The target is an HPt (histidine phosphotransfer) domain-containing protein from Spirochaetota. Its binding site is mostly helical, with a hydrophobic patch of leucine, isoleucine and methionine side chains among polar and charged residues.

Target sequence: MEHFDKIALIKRVKNNDSLLSKLIEIAKEDIPEDIKTLEIQFKNAEYSKMKETAHSIKGTGLNMSFDYLAEIALELEKINETEYNSIPELITSLKNEFALLLKEL

The binder is a 117-residue nanobody, which starts as: EVQLVESGGGLVQTGGSLRLSCTASGSSFNIFFMGWYRQVPGTQYELVAGIFSGGSTMYEDSVKGRFTISRDNAKNTLYLQMNSLKPEDTGMYYCAGMFRGEPGFSWGQGTQVTVSS

Predicted structure:
Amino acid sequence: MEHFDKIALIKRVKNNDSLLSKLIEIAKEDIPEDIKTLEIQFKNAEYSKMKETAHSIKGTGLNMSFDYLAEIALELEKINETEYNSIPELITSLKNEFALLLKEL
Amino acid sequence: EVQLVESGGGLVQTGGSLRLSCTASGSSFNIFFMGWYRQVPGTQYELVAGIFSGGSTMYEDSVKGRFTISRDNAKNTLYLQMNSLKPEDTGMYYCAGMFRGEPGFSWGQGTQVTVSS
């Protein structure tokens, strides 16, 4: 499992470098906005909506081959009510993982 | 899972026009990217045209000015208007997409475009 599996993403887009670059650009804009949305939803106790946003972050992560980001998003998506105390730590993990991705992108 | 179905291919003379359609079903039409690839058997896939979630587009150099990609969100449909067709545009055209909330990269079955000289 890698922070960014660029080889997998290049294969997925059939070796199109221009598409690769554009997808990365869009992900750099979309992911932090989705994390902000997820954090607001958590603060408002909107847990069902928070899980939907986590599902979207997971999907973007899998499509972009951001495997660690997708794994953290999966944890938030599947979290049980008895584990809600861990949500702030998972949100912090999402932010930290995205910061690491930015250094590699 | 998102399913993509292409239509609109066919045989056309050089200089003619075709309009390809691709209808998405199975999930929300919340795209990250959708586009058209083409392939002549035995060759690599070529991205012909693409459209992104924000509406920006990209085109392969040889089709710029001749092809136009567009979408109708109400119909969950992607279009490729192909004008001034040339024999080198012949190939199997595939609709492909990346959809928010769905893993992977969805592909259609393809529609054949044949341009006669």
């Amino acid at each position: 499992m890698e922070h960014f599996d660029k080889i997998a993403l290049i294969k997925r887009v059939k070796n199109n470098d221009s598409l690769l670059s554009k997808l990365i650009e869009i992900a750099k804009e979309d992911i932090p906005e989705d994390i902000k949305t997820l954090e607001i939803q958590f603060k408002n106790a909107e847990y069902s909506k928070m899980k939907e946003t986590a599902h979207s972050i997971k999907g973007t992560g899998l499509n972009m081959s951001f495997d660690y980001l997708a794994e953290i998003a999966l944890e938030l998506e599947k979290i049980n009510e008895t584990e809600y105390n861990s949500i702030p730590e998972l949100i912090t993990s999402l932010k930290n993982e995205f910061a690491l991705l930015l250094k590699e992108l | 899972e998102v399913q993509l179905v292409e239509s609109g291919g066919g045989l056309v003379q050089t200089g003619g026009s075709l309009r390809l359609s691709c209808t998405a079903s199975g999930s929300s039409f919340n795209i990250f990217f959708m586009g058209w690839y083409r392939q002549v058997p035995g060759t690599q896939y070529e991205l012909v045209a693409g459209i992104f979630s924000g509406g920006s587009t990209m085109y392969e150099d040889s089709v710029k000015g001749r092809f136009t990609i567009s979408r109708d969100n109400a119909k969950n449909t992607l279009y490729l208007q192909m004008n001034s067709l040339k024999p080198e545009d012949t190939g199997m055209y595939y609709c492909a997409g990346m959809f928010r909330g769905e893993p992977g990269f969805s592909w259609g079955q393809g529609t054949q475009v044949t341009v006669s000289s």

All structures and binding outcomes here are computed predictions, not laboratory measurements. Numbering runs sequentially along each chain rather than following an antibody scheme. Mutations are always in the binder, and the residues they touch always belong to the target.

At the start, the binder's first two recognition loops, CDR1 and CDR2, cover the target's Leu19, Leu23 and Ile26. CDR3 meets the target's Arg12, Asp30 and Asn63, while framework aromatics lie against its Lys14.

The first candidate is F32K+E102L. In CDR1, Phe32 rests on the target's Leu23, Ile26 and Met64, and in CDR3, Glu102 makes a backbone hydrogen bond to Asn63. With these mutations, the binder is predicted to rank far below the running best, here the starting design. No reliable pose emerges, so the new contacts are unknown. Placing a charged lysine against three hydrophobic side chains is a plausible cost, though E102L may contribute.

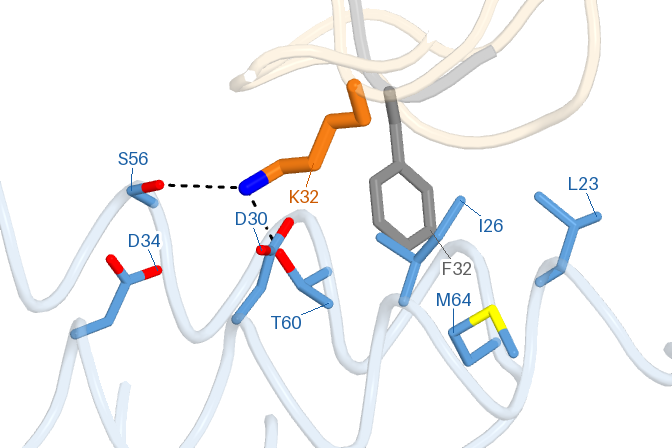
F32K near the target's Leu23, Ile26 and Met64, with the old side chain gray, the new one orange and target residues blue. These views use one predicted model apiece and draw its polar contacts as dashes; the text goes by what most predictions agree on, which may be fewer bonds.

Next comes F52Y+M98P+G101R+F105Y. Phe52 in CDR2 touches the target's Leu19, Lys22, Leu23 and Ile26. In CDR3, Met98 meets Leu23 and Asn63, the Gly101 backbone bonds to His55, and Phe105 leans on Arg12. For this set, the model expects binding to fall sharply. It cannot place the binder with confidence. Adding a proline and removing a glycine could both distort CDR3, but no single mutation can be blamed.

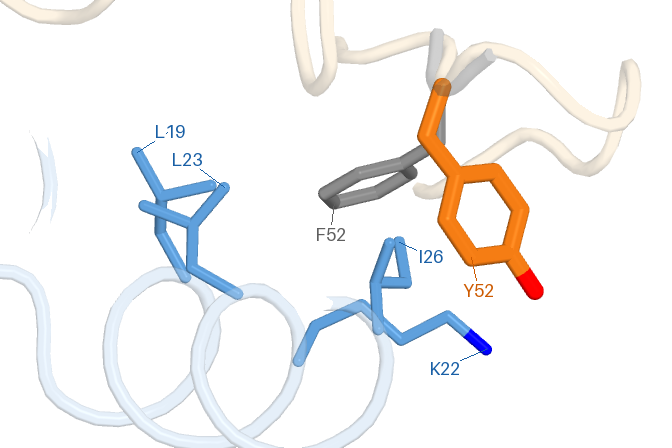
F52Y laid onto the earlier design's pose, beside the target's Leu19, Lys22, Leu23 and Ile26.

F52Y+G104D changes the same CDR2 ring along with Gly104 in CDR3, whose backbone bonds to the target's Asn63. I'd call this pair a predicted loser for binding. Tyr52 loses Leu23, Asp104 finds no steady partner, and the binder's Met58 comes away from Ser18 and Leu19. The added hydroxyl may be a poor match for this largely nonpolar patch.

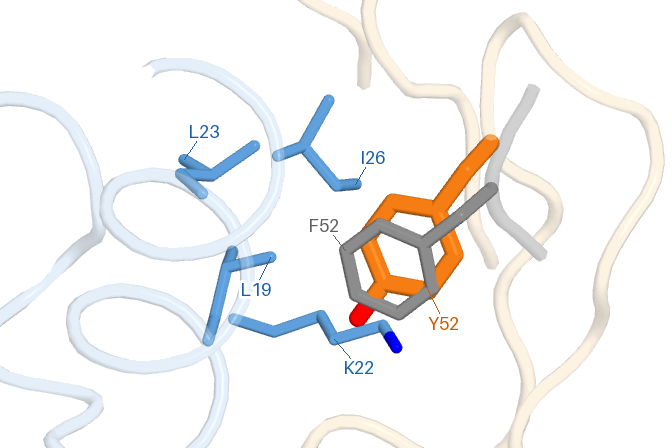
F52Y among the target's Leu19, Lys22, Leu23 and Ile26.

P103G+F105M alters two CDR3 residues: Pro103, which lies against the target's Leu62, and Phe105, against Arg12. The predicted binding outcome, compared with the running best, is a large gain, and both mutations are carried forward. Gly103 only grazes Leu62, while Met105 reaches Val13 as well as Arg12. A flexible methionine may fit here better than a rigid ring, and glycine may let the loop settle.

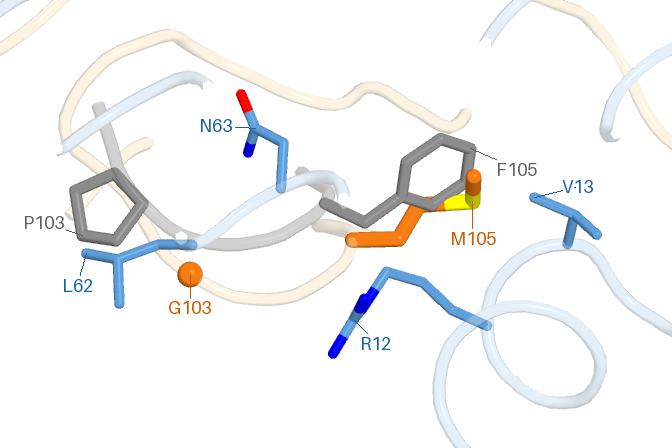
P103G+F105M with the target's Arg12, Val13, Leu62 and Asn63.

F32M+M58I+F99Y+M105P spans all three loops. Phe32 now touches the target's Asn63 besides its hydrophobic partners, Met58 covers Ser18 and Leu19, the Phe99 backbone bonds to Asn63, and Met105 meets Arg12 and Val13. For this binder, the set is predicted to hinder binding greatly. Met32 touches only Thr60 and Met64, Ile58 loses Leu19, and Pro105 loses Val13, although Tyr99 keeps the backbone bond. Thinner hydrophobic contact in several places probably adds up.

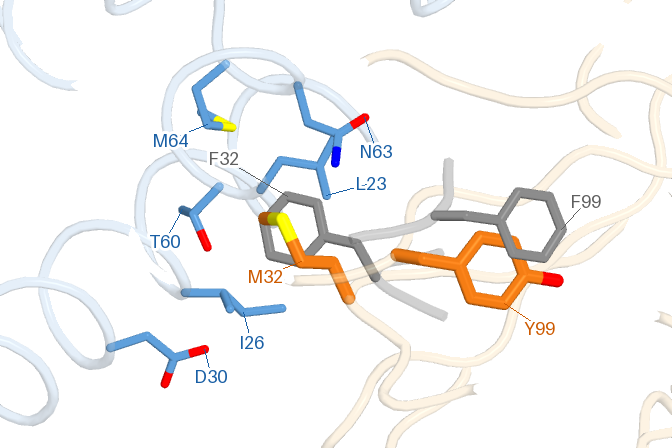
F32M+F99Y near the target's Leu23, Ile26, Thr60, Asn63 and Met64.

F32M+S56D again replaces Phe32 on the hydrophobic patch, now together with the binder's Ser56, a CDR2 residue that just brushes the target's Lys22. With this pair, the binder is predicted to rank above the running best, and it takes over that role. Met32 lies on Leu23, Thr60 and Met64, Asp56 sits against Lys22 and forms a salt bridge, and the binder's Met98 gains Arg12. The new charge pair is an appealing explanation, though its effect is not isolated.

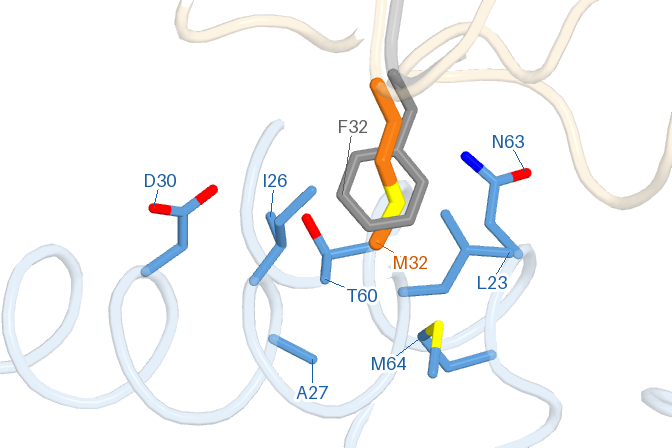
F32M beside the target's Leu23, Ile26, Thr60 and Met64.

In S28G+G101S, the original Ser28 in CDR1 has no lasting target contact, and Gly101 by now only skims the target's His55. The model expects binding to rise, so both mutations stay. Gly28 also has no partner, while Ser101 makes a backbone hydrogen bond to His55. Because that bond uses the main chain, the benefit may come from loop shape.

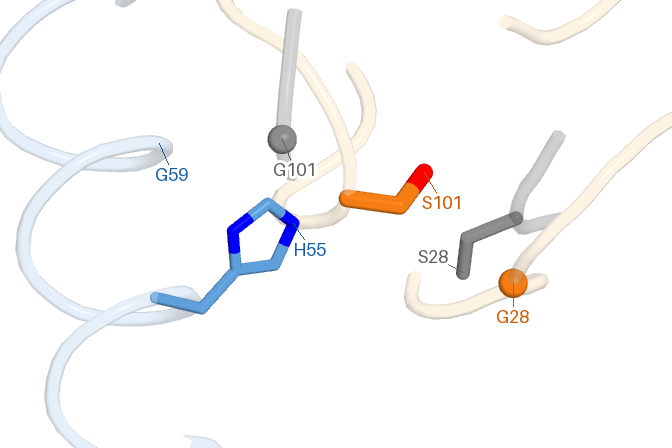
S28G+G101S, with the target's His55 and Gly59.

M98D+M105Y replaces both CDR3 methionines. Met98 touches the target's Arg12, Leu23 and Asn63, and Met105 touches Arg12 and Val13. On the prediction, I'd call this a heavy loser for binding. Asp98 keeps only Asn63 and Tyr105 only Arg12. The binder's Tyr37 also loses its hydrogen bond to the Val13 backbone, and Asp56 loses its packing against Lys22. A short, charged aspartate is probably a poor substitute for methionine beside a leucine.

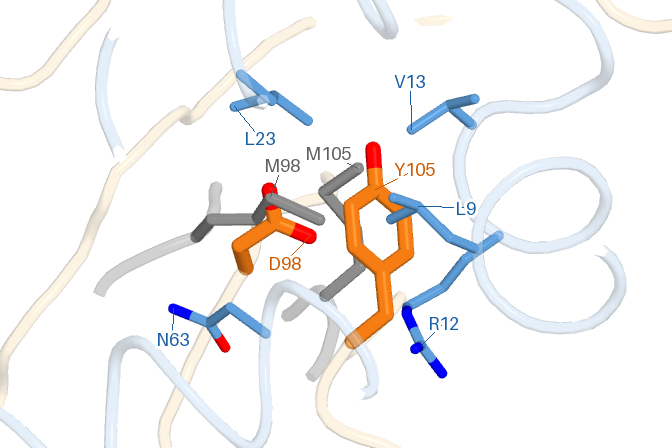
M98D+M105Y near the target's Arg12, Val13, Leu23 and Asn63.

The next candidate is I31V+M32F+D56E+M105F. Ile31 in CDR1 has no steady partner, while Met32 now spans the target's Leu23, Ile26, Ala27, Thr60 and Met64. Asp56 pairs with Lys22, and Met105 covers Arg12 and Val13. Against the running best, the computed binding outcome is a large loss. Val31 makes no contact, Phe32 misses Ala27 and Thr60, Phe105 misses Val13, and Glu56 keeps the salt bridge without the packing. The rings may follow this surface less closely than methionines do.

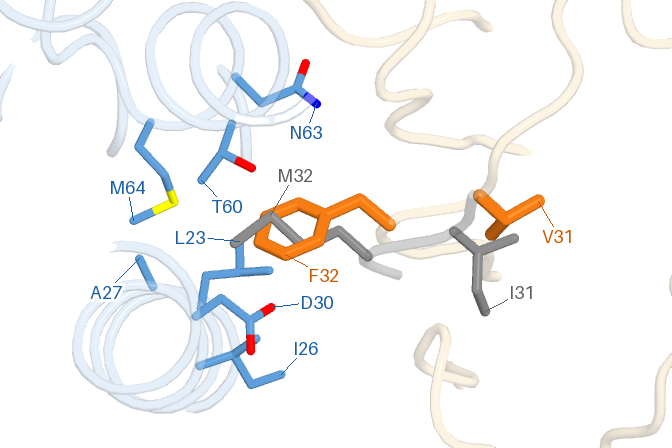
I31V+M32F with the target's Leu23, Ile26, Ala27, Thr60 and Met64.

F33P+D56V changes Phe33, a CDR1 residue resting on the target's Leu19, and Asp56, the partner of Lys22. In the model, this pair severely hinders binding. The pose is too uncertain to read contacts from. Still, valine cannot form a salt bridge, and proline removes an aromatic ring while constraining the backbone, so either could be costly.

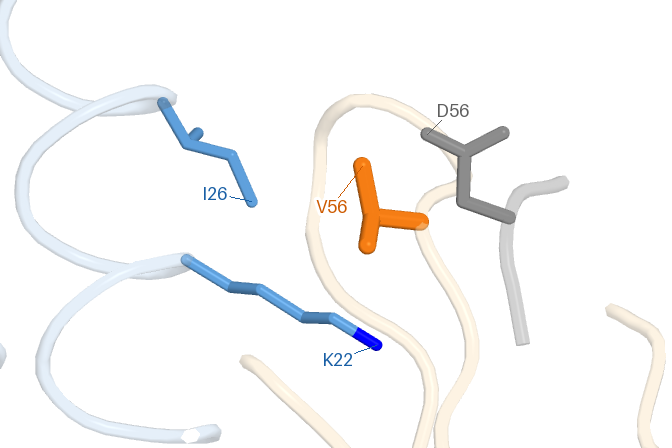
D56V beside the target's Lys22 and Ile26.

S53G+M58I+E102V+G104D involves CDR2 and CDR3. Ser53 grazes the target's Ile26, Met58 covers Ser18 and Leu19, Glu102 now only brushes Gly59 and Asn63, and the Gly104 backbone bonds to Asn63. With these mutations, the binder is expected to rank above the running best, and all four are kept. Gly53 has no steady contact, Ile58 holds Leu19, the Val102 backbone bonds to Asn63, and Asp104 forms a salt bridge with Arg12. Elsewhere, Met32 gains Asn63 but leaves Leu23 and Ile26, and Ser101 loses its His55 bond. The new polar links may outweigh these losses. Asp104 has no partner in F52Y+G104D, so its value probably depends on the surrounding residues.

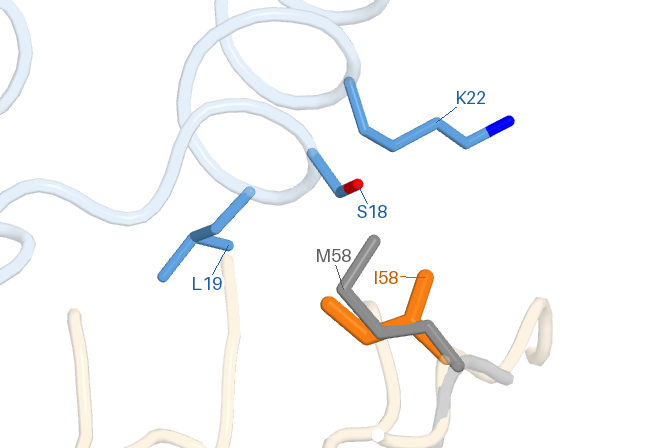
M58I with the target's Ser18, Leu19 and Lys22.

I31V+I58M+D104E+M105P changes the noncontacting Ile31, Ile58 on the target's Leu19, and Asp104 and Met105, which both engage Arg12. The model expects binding to fall. Val31 remains unengaged, Met58 regains Ser18 and Pro105 still touches Arg12, but Glu104 loses the salt bridge and merely grazes Asn63. Glutamate's extra carbon may put the same charge in a less useful place.

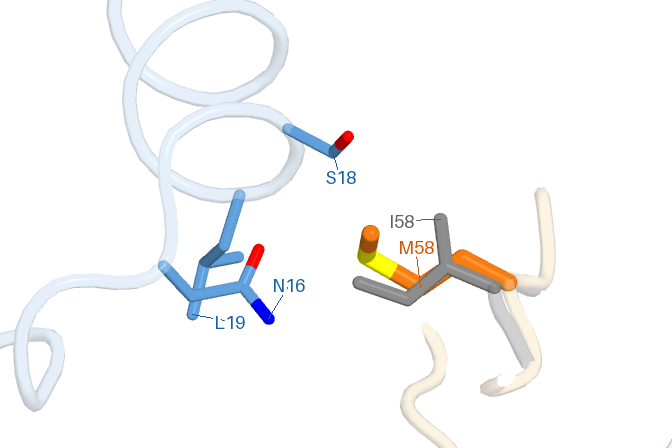
I58M near the target's Asn16, Ser18 and Leu19.

D56E+D104P replaces the aspartates that pair with the target's Lys22 and Arg12, respectively. I'd call it a loser for predicted binding. Glu56 keeps both packing and salt bridge, whereas Pro104 touches Arg12 without offering a charge. New backbone bonds, from Ser101 to His55 and from Met105 to Asn63, apparently do not make up for the missing charge pair.

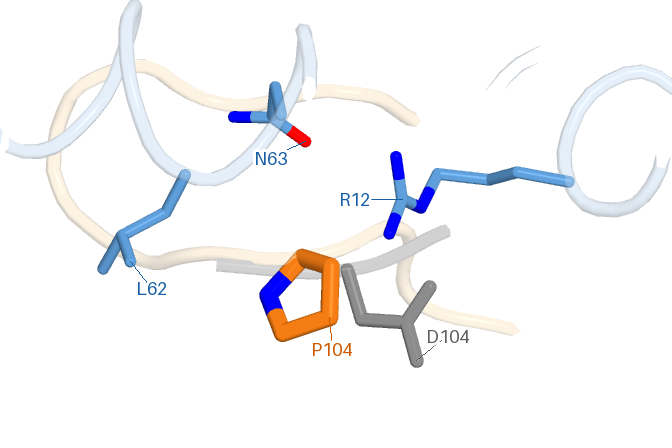
D104P beside the target's Arg12, Leu62 and Asn63.

N30G+I58L alters Asn30 in CDR1, which lightly touches the target's Ser56, and Ile58, which rests on Leu19. Compared with the running best, the predicted binding outcome is a wash, and neither mutation is kept. Gly30 has no steady contact, and Leu58 covers both Ser18 and Leu19. Trading one aliphatic side chain for another seems tolerable here.

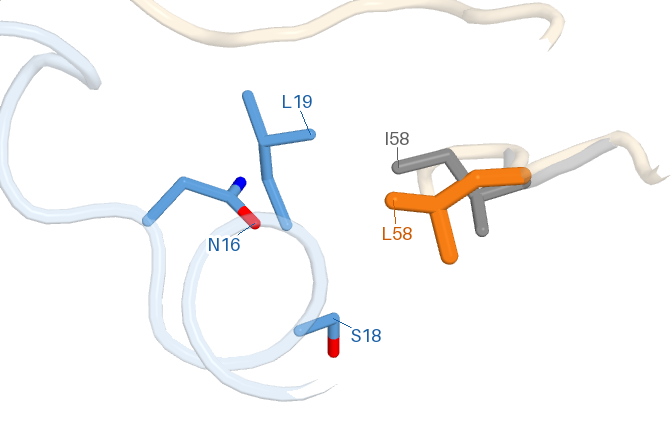
I58L with the target's Asn16, Ser18 and Leu19.

F52Y+S101M revisits Phe52, set among the target's Leu19, Lys22, Leu23 and Ile26, and Ser101, which skims His55. For this binder, the pair is expected to hinder binding. Tyr52 keeps the same partners and Met101 settles against His55, so the contacts do not explain the decline.

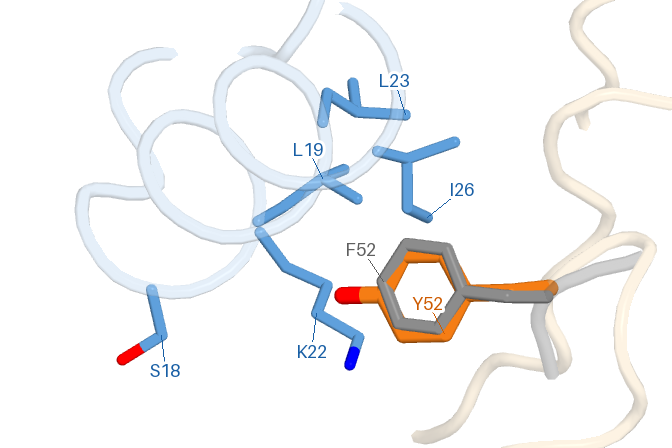
F52Y near the target's Ser18, Leu19, Lys22, Leu23 and Ile26.

M32S+V102P replaces Met32, which lies on the target's Thr60, Asn63 and Met64, and Val102, whose backbone bonds to Asn63. With this pair, the binder is predicted to rank far below the running best. Ser32 hydrogen-bonds to Asn63 but gives up the packing, and Pro102 only brushes Leu62, while the binder's Arg100 gains a bond to the target's Ser56. Serine is probably too small to replace methionine, and proline's lack of an amide hydrogen may explain the lost backbone bond.

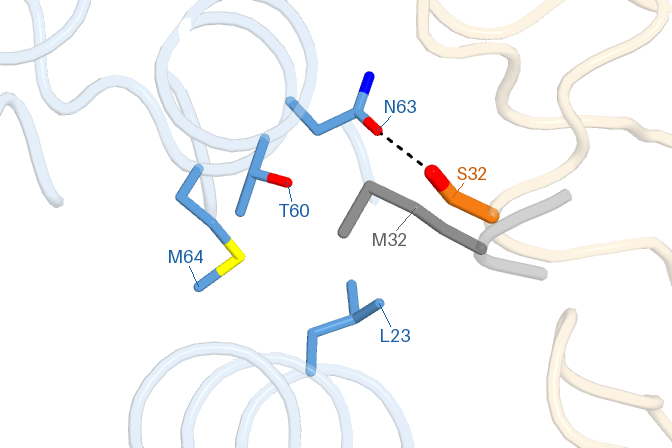
M32S among the target's Leu23, Thr60, Asn63 and Met64.

F52W+D104H changes Phe52 on the hydrophobic patch and Asp104, the partner of the target's Arg12. The model expects binding to fall steeply. Trp52 touches the same residues as before, but His104 has no salt bridge and hardly reaches Asn63. Packing is also lost between Met32 and the target's Met64, and between Asp56 and Lys22. The larger ring may displace neighboring contacts, compounding the loss of charge.

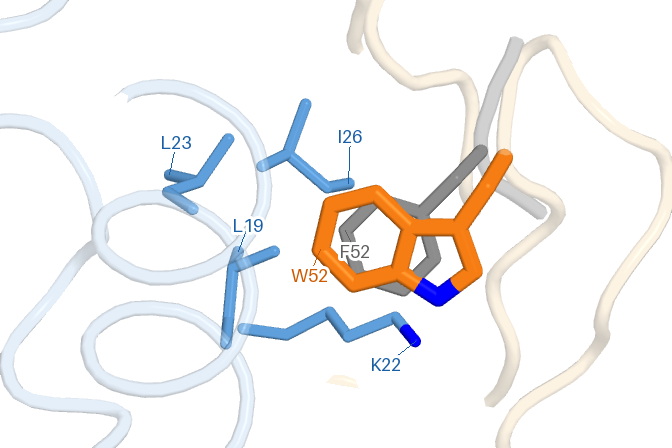
F52W against the target's Leu19, Lys22, Leu23 and Ile26.

D104E+M105P changes just the neighbors Asp104 and Met105, both engaged with the target's Arg12. I'd call it a predicted loser for binding. As before, Glu104 only grazes Asn63 and Pro105 stays on Arg12. The pair is therefore enough to cause a decline without I31V or I58M, plausibly through the lost salt bridge or a stiffer loop.

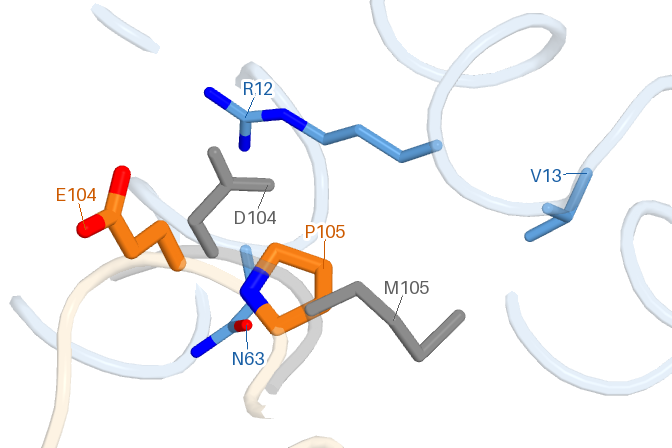
D104E+M105P with the target's Arg12, Val13 and Asn63.

The overall best design carries S28G+F32M+S53G+S56D+M58I+G101S+E102V+P103G+G104D+F105M. It is predicted to bind far better than the starting design, and its interface is modelled with confidence.

Final sequence: EVQLVESGGGLVQTGGSLRLSCTASGSGFNIMFMGWYRQVPGTQYELVAGIFGGGDTIYEDSVKGRFTISRDNAKNTLYLQMNSLKPEDTGMYYCAGMFRSVGDMSWGQGTQVTVSS

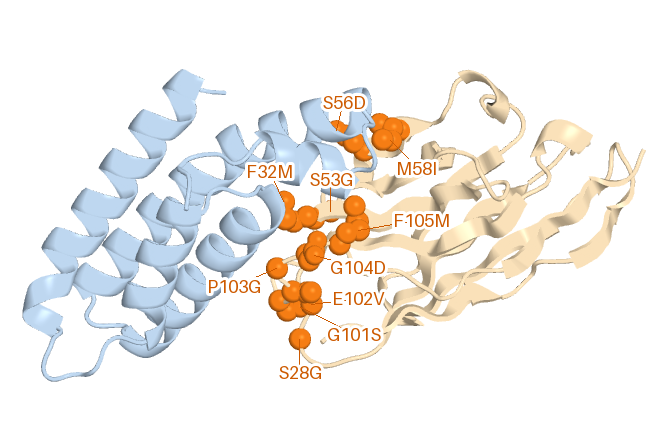
The final complex, with the target pale blue, the binder pale orange and side chains that differ from the start as orange spheres.

The predictions favor a binder that covers the target's Leu19, Leu23 and Ile26 with hydrophobic side chains. The binder's Phe33, Leu47, Phe52 and Met98 do this, along with isoleucine or leucine at 58. Flexible methionines appear to suit position 32, by the target's Thr60 and Met64, and position 105, by its Arg12. The framework's Tyr37, Tyr45 and Trp107 lie against the target's Lys14, though alternatives to them are untested.

Around this core, the predictions favor complementary charges: the binder's Asp56 with Lys22, Asp104 with Arg12, and the unchanged Arg100 with Asp30. They also favor a CDR3 whose backbone bonds to the target's Asn63 from positions 99 and 102, with glycine at 103.

Candidates fare worse in the model when they carry tyrosine or tryptophan at 52, lysine or serine at 32, aspartate at 98, a replacement for either salt-bridging aspartate, or proline at 33, 98, 102, 104 or 105. Because every candidate combines mutations, these are patterns to avoid rather than verdicts on single residues.